# Reshaping a nanobody against ThiS

The target is the bacterial thiamine biosynthesis protein ThiS: MDFRFSRPYKTQVISIRLNGEWQKISETTHLAQLISELRVDIQKVAVAKNLEVVLRSELGNTRMQDGDEIEIFHAVGGG

Starting nanobody, numbered sequentially along the chain: EVQLVESGGGTVQPGGSLRLSCEVSGTFDNILSSGWDRQAPGKQRELVATINVLGMTSYADSVKGRFAISRDKDKNTVYLEMNNLKPEDTAVYYCDVRYLNDEYPKTLTSWGQGTQVTVSS

Backbone model:
């Protein structure tokens, strides 16, 4: 790829399907940051990306792509 | 740009009620979350209530059962219903939103100017 003809950087806005509804986010947003922007206690939720649960330890290292399906739900805690 | 217009503050007796409103206008694609903070003189700012695009809410322990946050998507307005008000609820209340605009690929935060709530005999 010849950088003389490409934009030197391009942070893109992407669309994800978040709990069934489309939302725009930055392509550089990791799942932990998304949860922070939603103001949800990260310890009280589980997150799935494209039907695969993402371990809490991996949320800060997991980026998203355009069209990804993200589910955020309360972790069911017995009593 | 996004502008927030807060209203509904005022002075009430203990045990009274107020409803704060925060109308969001301007250019944005989506609001990820909204919230209310408060700050009393000489005290640290504290988070009071939040609501996000998924409908999840949270409340500070000191206001649970007395305050309720809600939103009206058609009016782009966030509300804080405050019931059974106490003198310790006296503070300036600030609205905020976290949102995305297509032309700025980063979550942005906008704040209101604050509205005074005073609970006194």
């Amino acid at each position: 790829m010849d950088f003389r003809f490409s934009r030197p950087y391009k942070t893109q806005v992407i669309s994800i399907r978040l709990n069934g509804e489309w939302q725009k986010i930055s392509e550089t947003t990791h799942l932990a940051q998304l949860i922070s922007e939603l103001r949800v206690d990260i310890q009280k939720v589980a997150v799935a990306k494209n039907l695969e649960v993402v371990l809490r330890s991996e949320l800060g290292n997991t980026r998203m792509q355009d069209g990804d399906e993200i589910e955020i739900f309360h972790a069911v805690g017995g009593g | 740009e996004v502008q927030l217009v807060e209203s509904g503050g005022g002075t009430v007796q203990p045990g009274g009620s107020l409803r704060l409103s925060c109308e969001v206008s301007g250019t944005f694609d989506n609001i990820l979350s909204s919230g209310w903070d408060r700050q009393a003189p000489g005290k640290q700012r504290e988070l009071v209530a939040t609501i996000n695009v998924l409908g999840m809410t949270s409340y500070a322990d000191s206001v649970k059962g007395r305050f309720a946050i809600s939103r009206d998507k058609d009016k782009n307005t966030v509300y804080l219903e405050m019931n059974n008000l106490k003198p310790e609820d006296t503070a300036v209340y600030y609205c905020d939103v976290r949102y995305l605009n297509d032309e700025y690929p980063k979550t942005l935060t906008s704040w209101g100017q604050g509205t005074q709530v005073t609970v006194s005999s």

All structures were modelled, and every gain or loss in binding was judged by computation, not measurement.

## 1. L32A, G35Q, N52Y and L100F

Benchmarked against the starting design, the variant with L32A, G35Q, N52Y and L100F ranked far lower for predicted binding and was dropped. The binder's L32 (CDR1) and N52 (CDR2) had both touched target L38, with N52 also hydrogen bonding to its backbone. L100 (CDR3) had rested against target V13, K24 and I25.

The variant adopted a different pose. A32 and Q35 had no steady partner, Y52 lay against target Q23 and K24, and F100 moved to target L38 and V40. Shrinking one side chain while enlarging three probably spoiled the original fit.

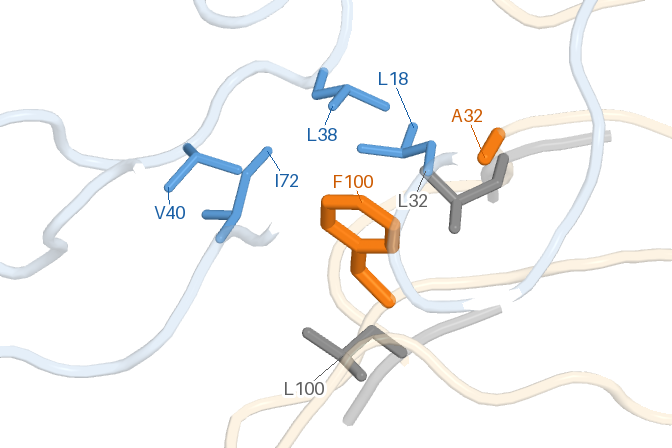
L100F and L32A near target L18, L38, V40 and I72, with the old binder laid onto the new pose, old side chains in gray, new ones in orange and target residues in blue. Each close-up shows one of several predicted models, with close polar atoms joined by dashes; the discussion ignores those that don't recur across predictions.

## 2. L32M, S34Q, L100D and K106T

As a variant of the running best, the combination of L32M, S34Q, L100D and K106T was predicted to be a weaker binder, and was discarded. M32 kept the contact with target L38 and added E37, while Q34 and T106 offered almost no contact. D100 gave up the leucine's packing and put a negative charge near the target's acidic E37, a plausible source of repulsion. The binder's D29 also lost its salt bridge to target K24.

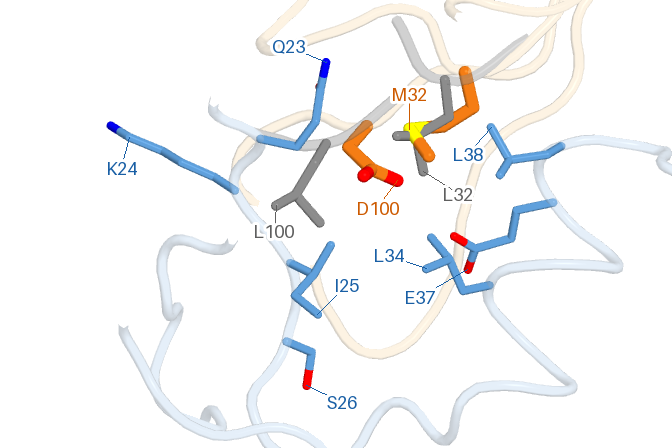
L100D and L32M beside target Q23, K24, I25, S26, L34, E37 and L38.

## 3. D102E and T107F

The pair D102E and T107F was flagged for a predicted affinity gain and became the running best. In CDR3, T107 had touched only target E37, whereas the larger phenylalanine also reached I25. D102 had grazed target V13 and K24, and E102 had no steady partner. Covering more hydrophobic surface is the likelier explanation, although the substitutions were not tested separately.

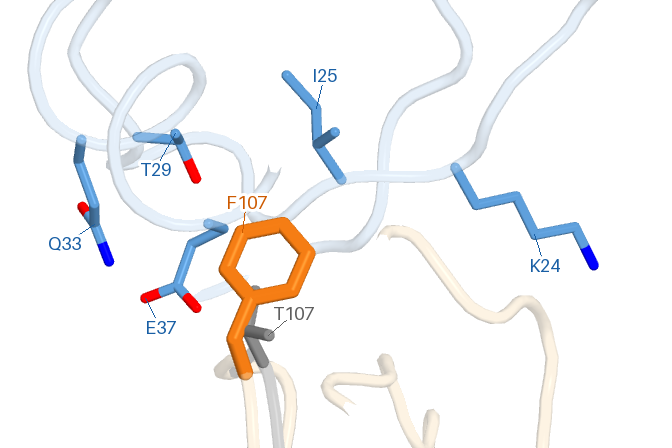
T107F with target K24, I25, T29, Q33 and E37.

## 4. S34P and G35R

Set against the running best, the S34P and G35R variant ranked far lower for predicted binding and was rejected. The binder's S34 and G35 had only brushed target R39, yet the variant had no reliable pose. Proline restricts the backbone, and arginine adds bulk and positive charge where glycine had no side chain. Either may have disturbed the end of CDR1.

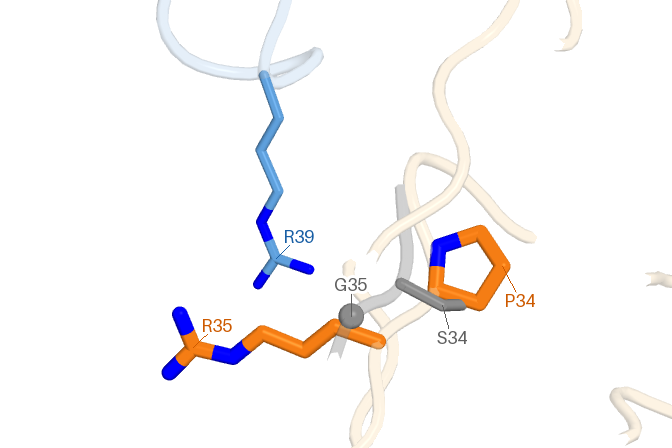
G35R and S34P next to target R39.

## 5. N52D, V53K, R98K and P105R

With N52D, V53K, R98K and P105R, the nanobody was expected to bind much more weakly, and the running best stayed. No dependable pose emerged. All four original residues had made contacts: N52 with target L38, V53 with Q23, and P105 with T11 and S26. The binder's R98 had formed a hydrogen bond to the backbone of target S36 and a salt bridge with E37. Lysine keeps arginine's charge but not its broad hydrogen-bonding head. With three new charges added as well, no single cause could be identified.

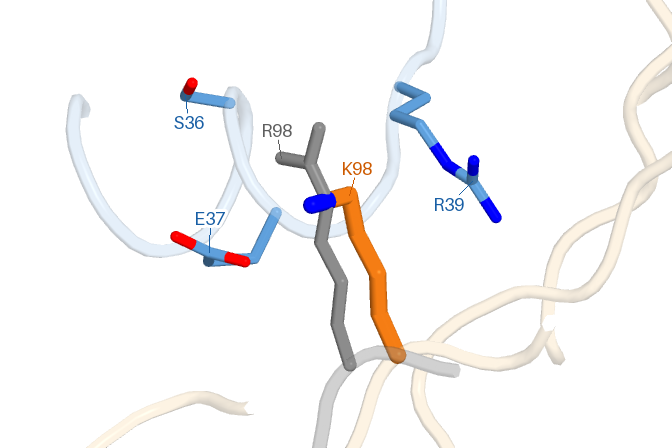
R98K alongside target S36, E37 and R39.

## 6. T50Y and V53N

T50Y and V53N together drew a flag for a large predicted affinity loss and were not kept. In CDR2, Y50 preserved the threonine's contact with target R39 and added a hydrogen bond. N53 hydrogen bonded to target Q23, where valine had simply packed. These contacts do not explain the loss. In general, a new hydrogen bond need not help, because both partners must give up water to form it.

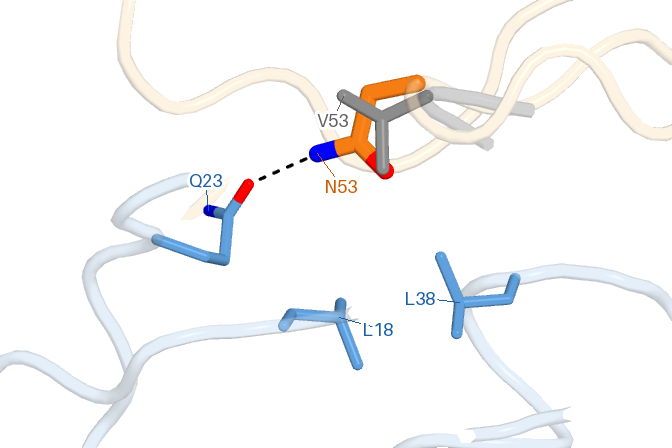
V53N among target L18, Q23 and L38.

## 7. N52L and P105N

Compared with the running best, the N52L and P105N variant placed far lower for predicted binding and was set aside. It could not be positioned with confidence. Leucine's side chain cannot reproduce the hydrogen bond from N52 to the backbone of target L38, which may have helped anchor CDR2. Asparagine also put a polar group where P105 had leaned on target T11.

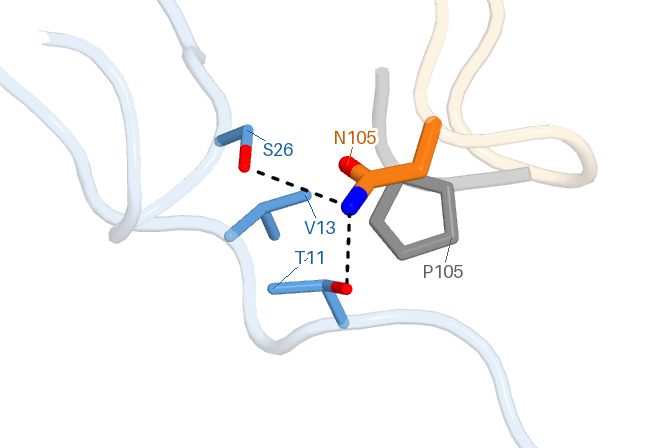
P105N near target T11, V13 and S26.

## 8. S33A and F107P

The variant carrying S33A and F107P was modelled as a much weaker binder and went no further. A33 still touched target L38 and R39, but lacked the serine hydroxyl and lost the hydrogen bond to the backbone of E37. P107 kept target E37 but no longer reached I25. The binder's L32 also lost contact with target L38, and R98 lost its hydrogen bond to S36, suggesting a wider loosening along this target helix.

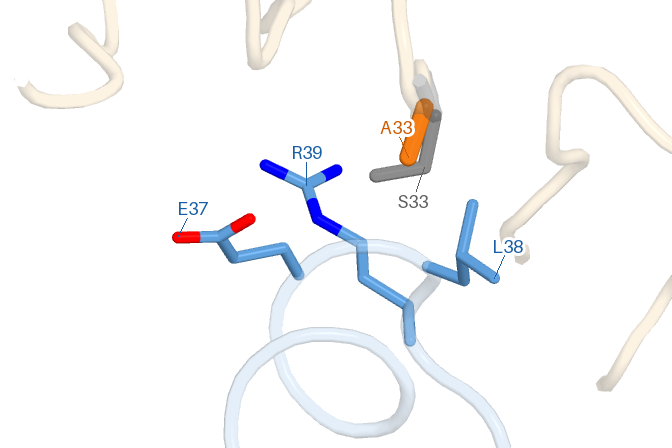
S33A against target E37, L38 and R39.

## 9. V53H and L54H

For V53H and L54H, the prediction flagged a large drop in affinity, so neither was retained. The binder's L54 had nestled against target L18, N19 and I72. H54 hydrogen bonded to target Q23 and the L18 backbone and touched E21, but left N19 and I72. H53 hardly reached Q23, and the binder's N30 lost its hydrogen bonds to target Q23 and K24. Polar rings appeared to be a poor exchange for aliphatic side chains at this partly hydrophobic patch.

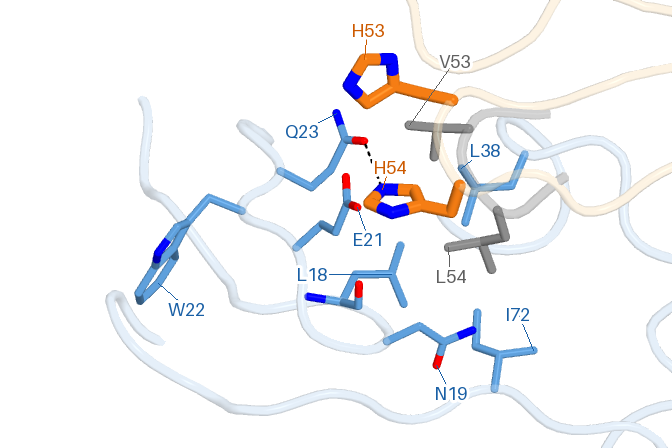
L54H and V53H with target L18, N19, E21, W22, Q23, L38 and I72.

## 10. S33M and V53I

Benchmarked against the running best, the S33M and V53I variant ranked far lower for predicted binding and was dropped. I53 added a contact with target L38. M33, like the earlier alanine, touched target L38 and R39 but made no hydrogen bond to E37. The binder's T50 lost contact with target R39, and N30 and R98 each lost a hydrogen bond. Both a smaller and a larger nonpolar replacement had now accompanied large losses, suggesting that the hydroxyl of S33 mattered.

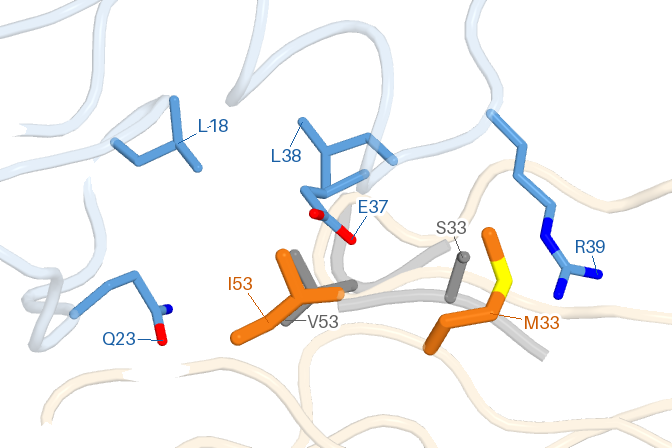
S33M and V53I beside target L18, Q23, E37, L38 and R39.

## 11. V53I and L54F

As a variant of the running best, V53I with L54F was a weaker binder in the prediction, and was not adopted. I53 again touched target Q23 and L38. F54 kept target L18 and N19 but traded I72 for L38. Neither ring tried at position 54 reached I72, so leucine's branched shape may suit this spot better. The loss was milder than when V53I accompanied S33M, which fits a role for S33.

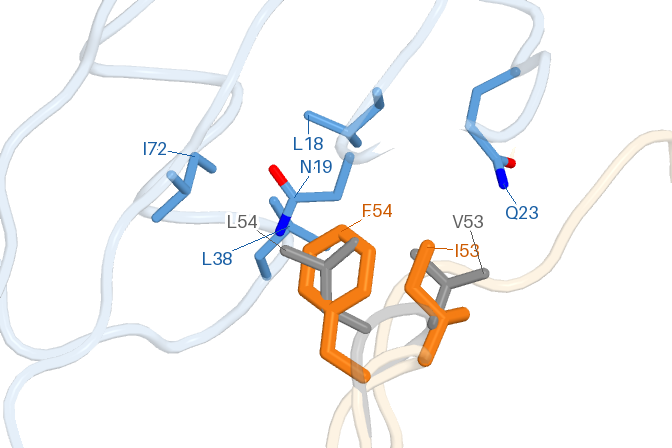
L54F and V53I near target L18, N19, Q23, L38 and I72.

## 12. N30S and G35Y

N30S combined with G35Y was flagged for a steep predicted affinity loss and discarded. The model found no convincing pose. In CDR1, N30 had hydrogen bonded to target Q23 and the backbone of K24, links that a shorter serine might not span. Glutamine, arginine and tyrosine at binder position 35 had all now appeared in much poorer variants, hinting at little room there.

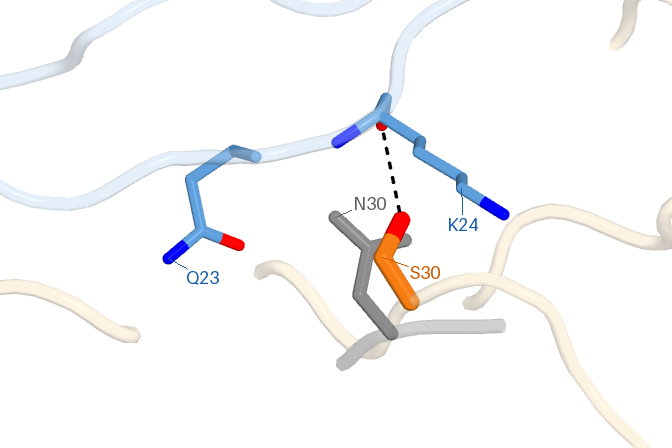
N30S next to target Q23 and K24.

## 13. M56P and F107K

Relative to the running best, the M56P and F107K variant ranked far lower for predicted binding and was rejected. M56 in CDR2 had covered target V40 and I72, and F107 had covered I25 and E37. Neither replacement held a steady contact, even though lysine could in principle pair with E37. The pose shifted, and despite some new contacts, the binder's D29 lost its salt bridge to target K24. Removing hydrophobic contacts from two loops at once probably let the nanobody slide.

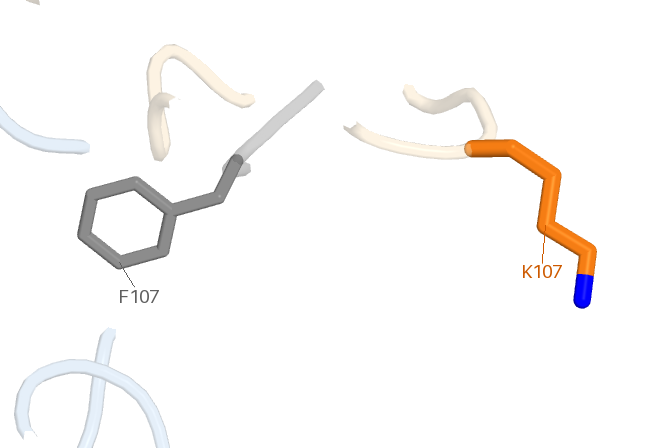
F107K, with the old binder laid onto the new pose and no target residue close enough to draw.

## 14. S34D, T50V, E102V and F107L

The variant combining S34D, T50V, E102V and F107L was expected to bind more weakly and was left behind. D34 only skimmed target R39, forming no salt bridge. V50 kept the contact with R39, and V102 had no steady partner. L107 touched target Q33 and E37 but not I25. The binder's S33 gained a hydrogen bond to target R39, but the loss of the D29 salt bridge and of the R98 hydrogen bond to target S36 may have outweighed it.

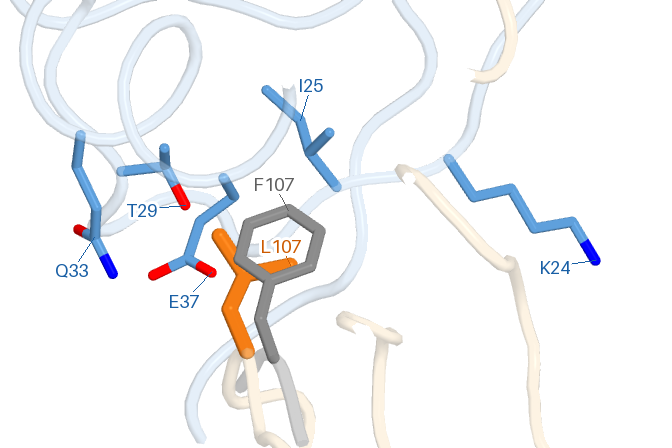
F107L with target K24, I25, T29, Q33 and E37.

## 15. L32F, L100V, P105A and F107S

The set L32F, L100V, P105A and F107S was flagged for a predicted gain in affinity and became the running best. L32 had touched target E37 and L38, whereas F32 reached I25, L34 and E37. The smaller V100 kept only target I25, and S107 kept only E37. A105 preserved the backbone hydrogen bond to target S26 and the contact with T11, and added Q12. The binder's S33 gained a hydrogen bond to target R39.

One reading is that the ring at position 32 took over the covering of target I25 while smaller CDR3 side chains made room. That would explain why F107 could be given up here, although no substitution was isolated.

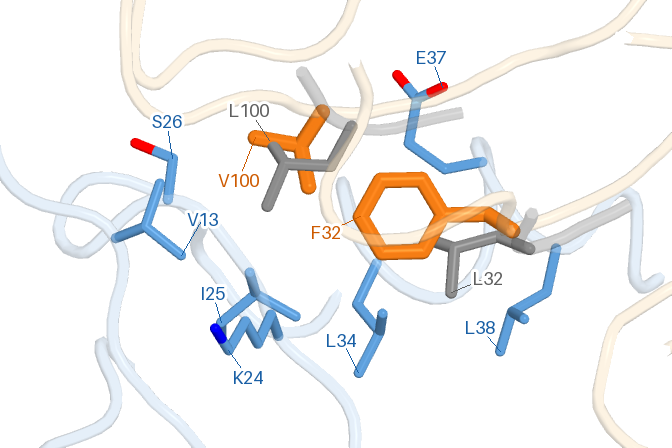
L32F and L100V among target V13, K24, I25, S26, L34, E37 and L38.

## 16. F28T and K106R

Benchmarked against the running best, the F28T and K106R variant ranked higher for predicted binding and was kept. Neither new side chain had a steady target contact. F28 had had none either, and K106 had only grazed target S26. The changes came elsewhere: the backbone of binder I31 hydrogen bonded to target Q23, F32 reached Q23, and V100 reached K24. Meanwhile, N30 lost its two hydrogen bonds and V53 left Q23. The effect was probably indirect, perhaps a resettling of CDR1.

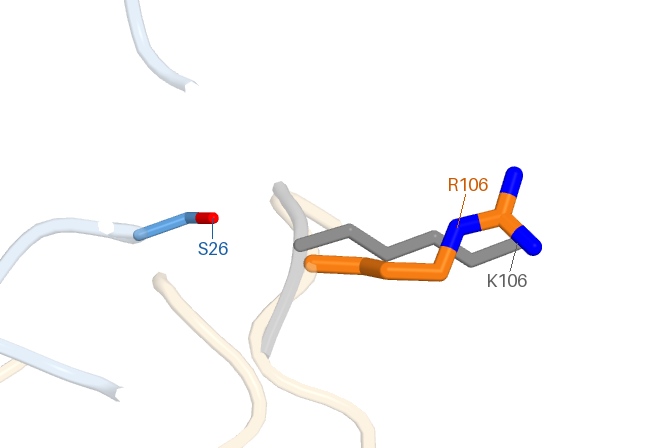
K106R near target S26.

## The resulting design

The last variant was the overall best: EVQLVESGGGTVQPGGSLRLSCEVSGTTDNIFSSGWDRQAPGKQRELVATINVLGMTSYADSVKGRFAISRDKDKNTVYLEMNNLKPEDTAVYYCDVRYVNEEYARSLTSWGQGTQVTVSS

It carried F28T, L32F, L100V, D102E, P105A, K106R and T107S, the last by way of phenylalanine. It ranked far above the start for predicted binding, and its interface was modelled with confidence.

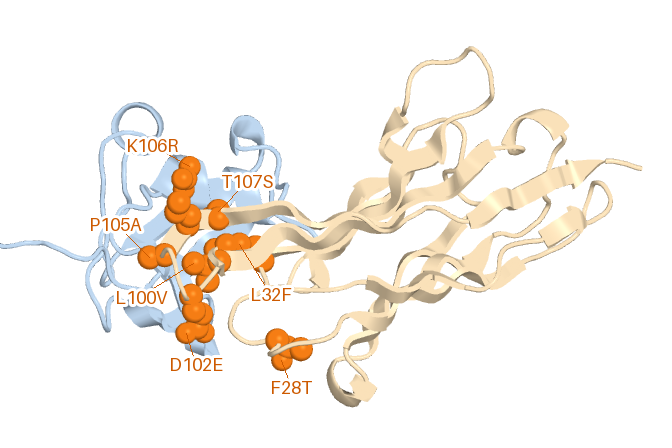
The whole final complex, with the target in pale blue, the binder in pale orange and side chains that differ from the start as orange spheres.

## What ThiS wants from a binder

The predictions favor a large hydrophobic side chain at binder position 32, covering target I25 and L34, together with compact residues in CDR3. There, V100 lay against target K24 and I25, A105 held a backbone hydrogen bond to S26, and S107 hydrogen bonded to E37. In CDR2, they favor keeping L54 against target L18 and I72, and M56 against V40.

They also favor polar groups that meet the target's backbone: S33 to target E37, N52 to L38 and R98 to S36. Acidic residues suited the target's basic ones, with D29 and E102 forming salt bridges to target K24, and D96 to R39.

The predictions disfavor nonpolar replacements for S33, bulk at G35, rings at position 54 and a negative charge at position 100. Every variant that altered S34, T50, N52 or V53 also fared worse. Because the substitutions always came in groups, these preferences are inferences about combinations, and a well-fitting set appeared to matter more than any added contact.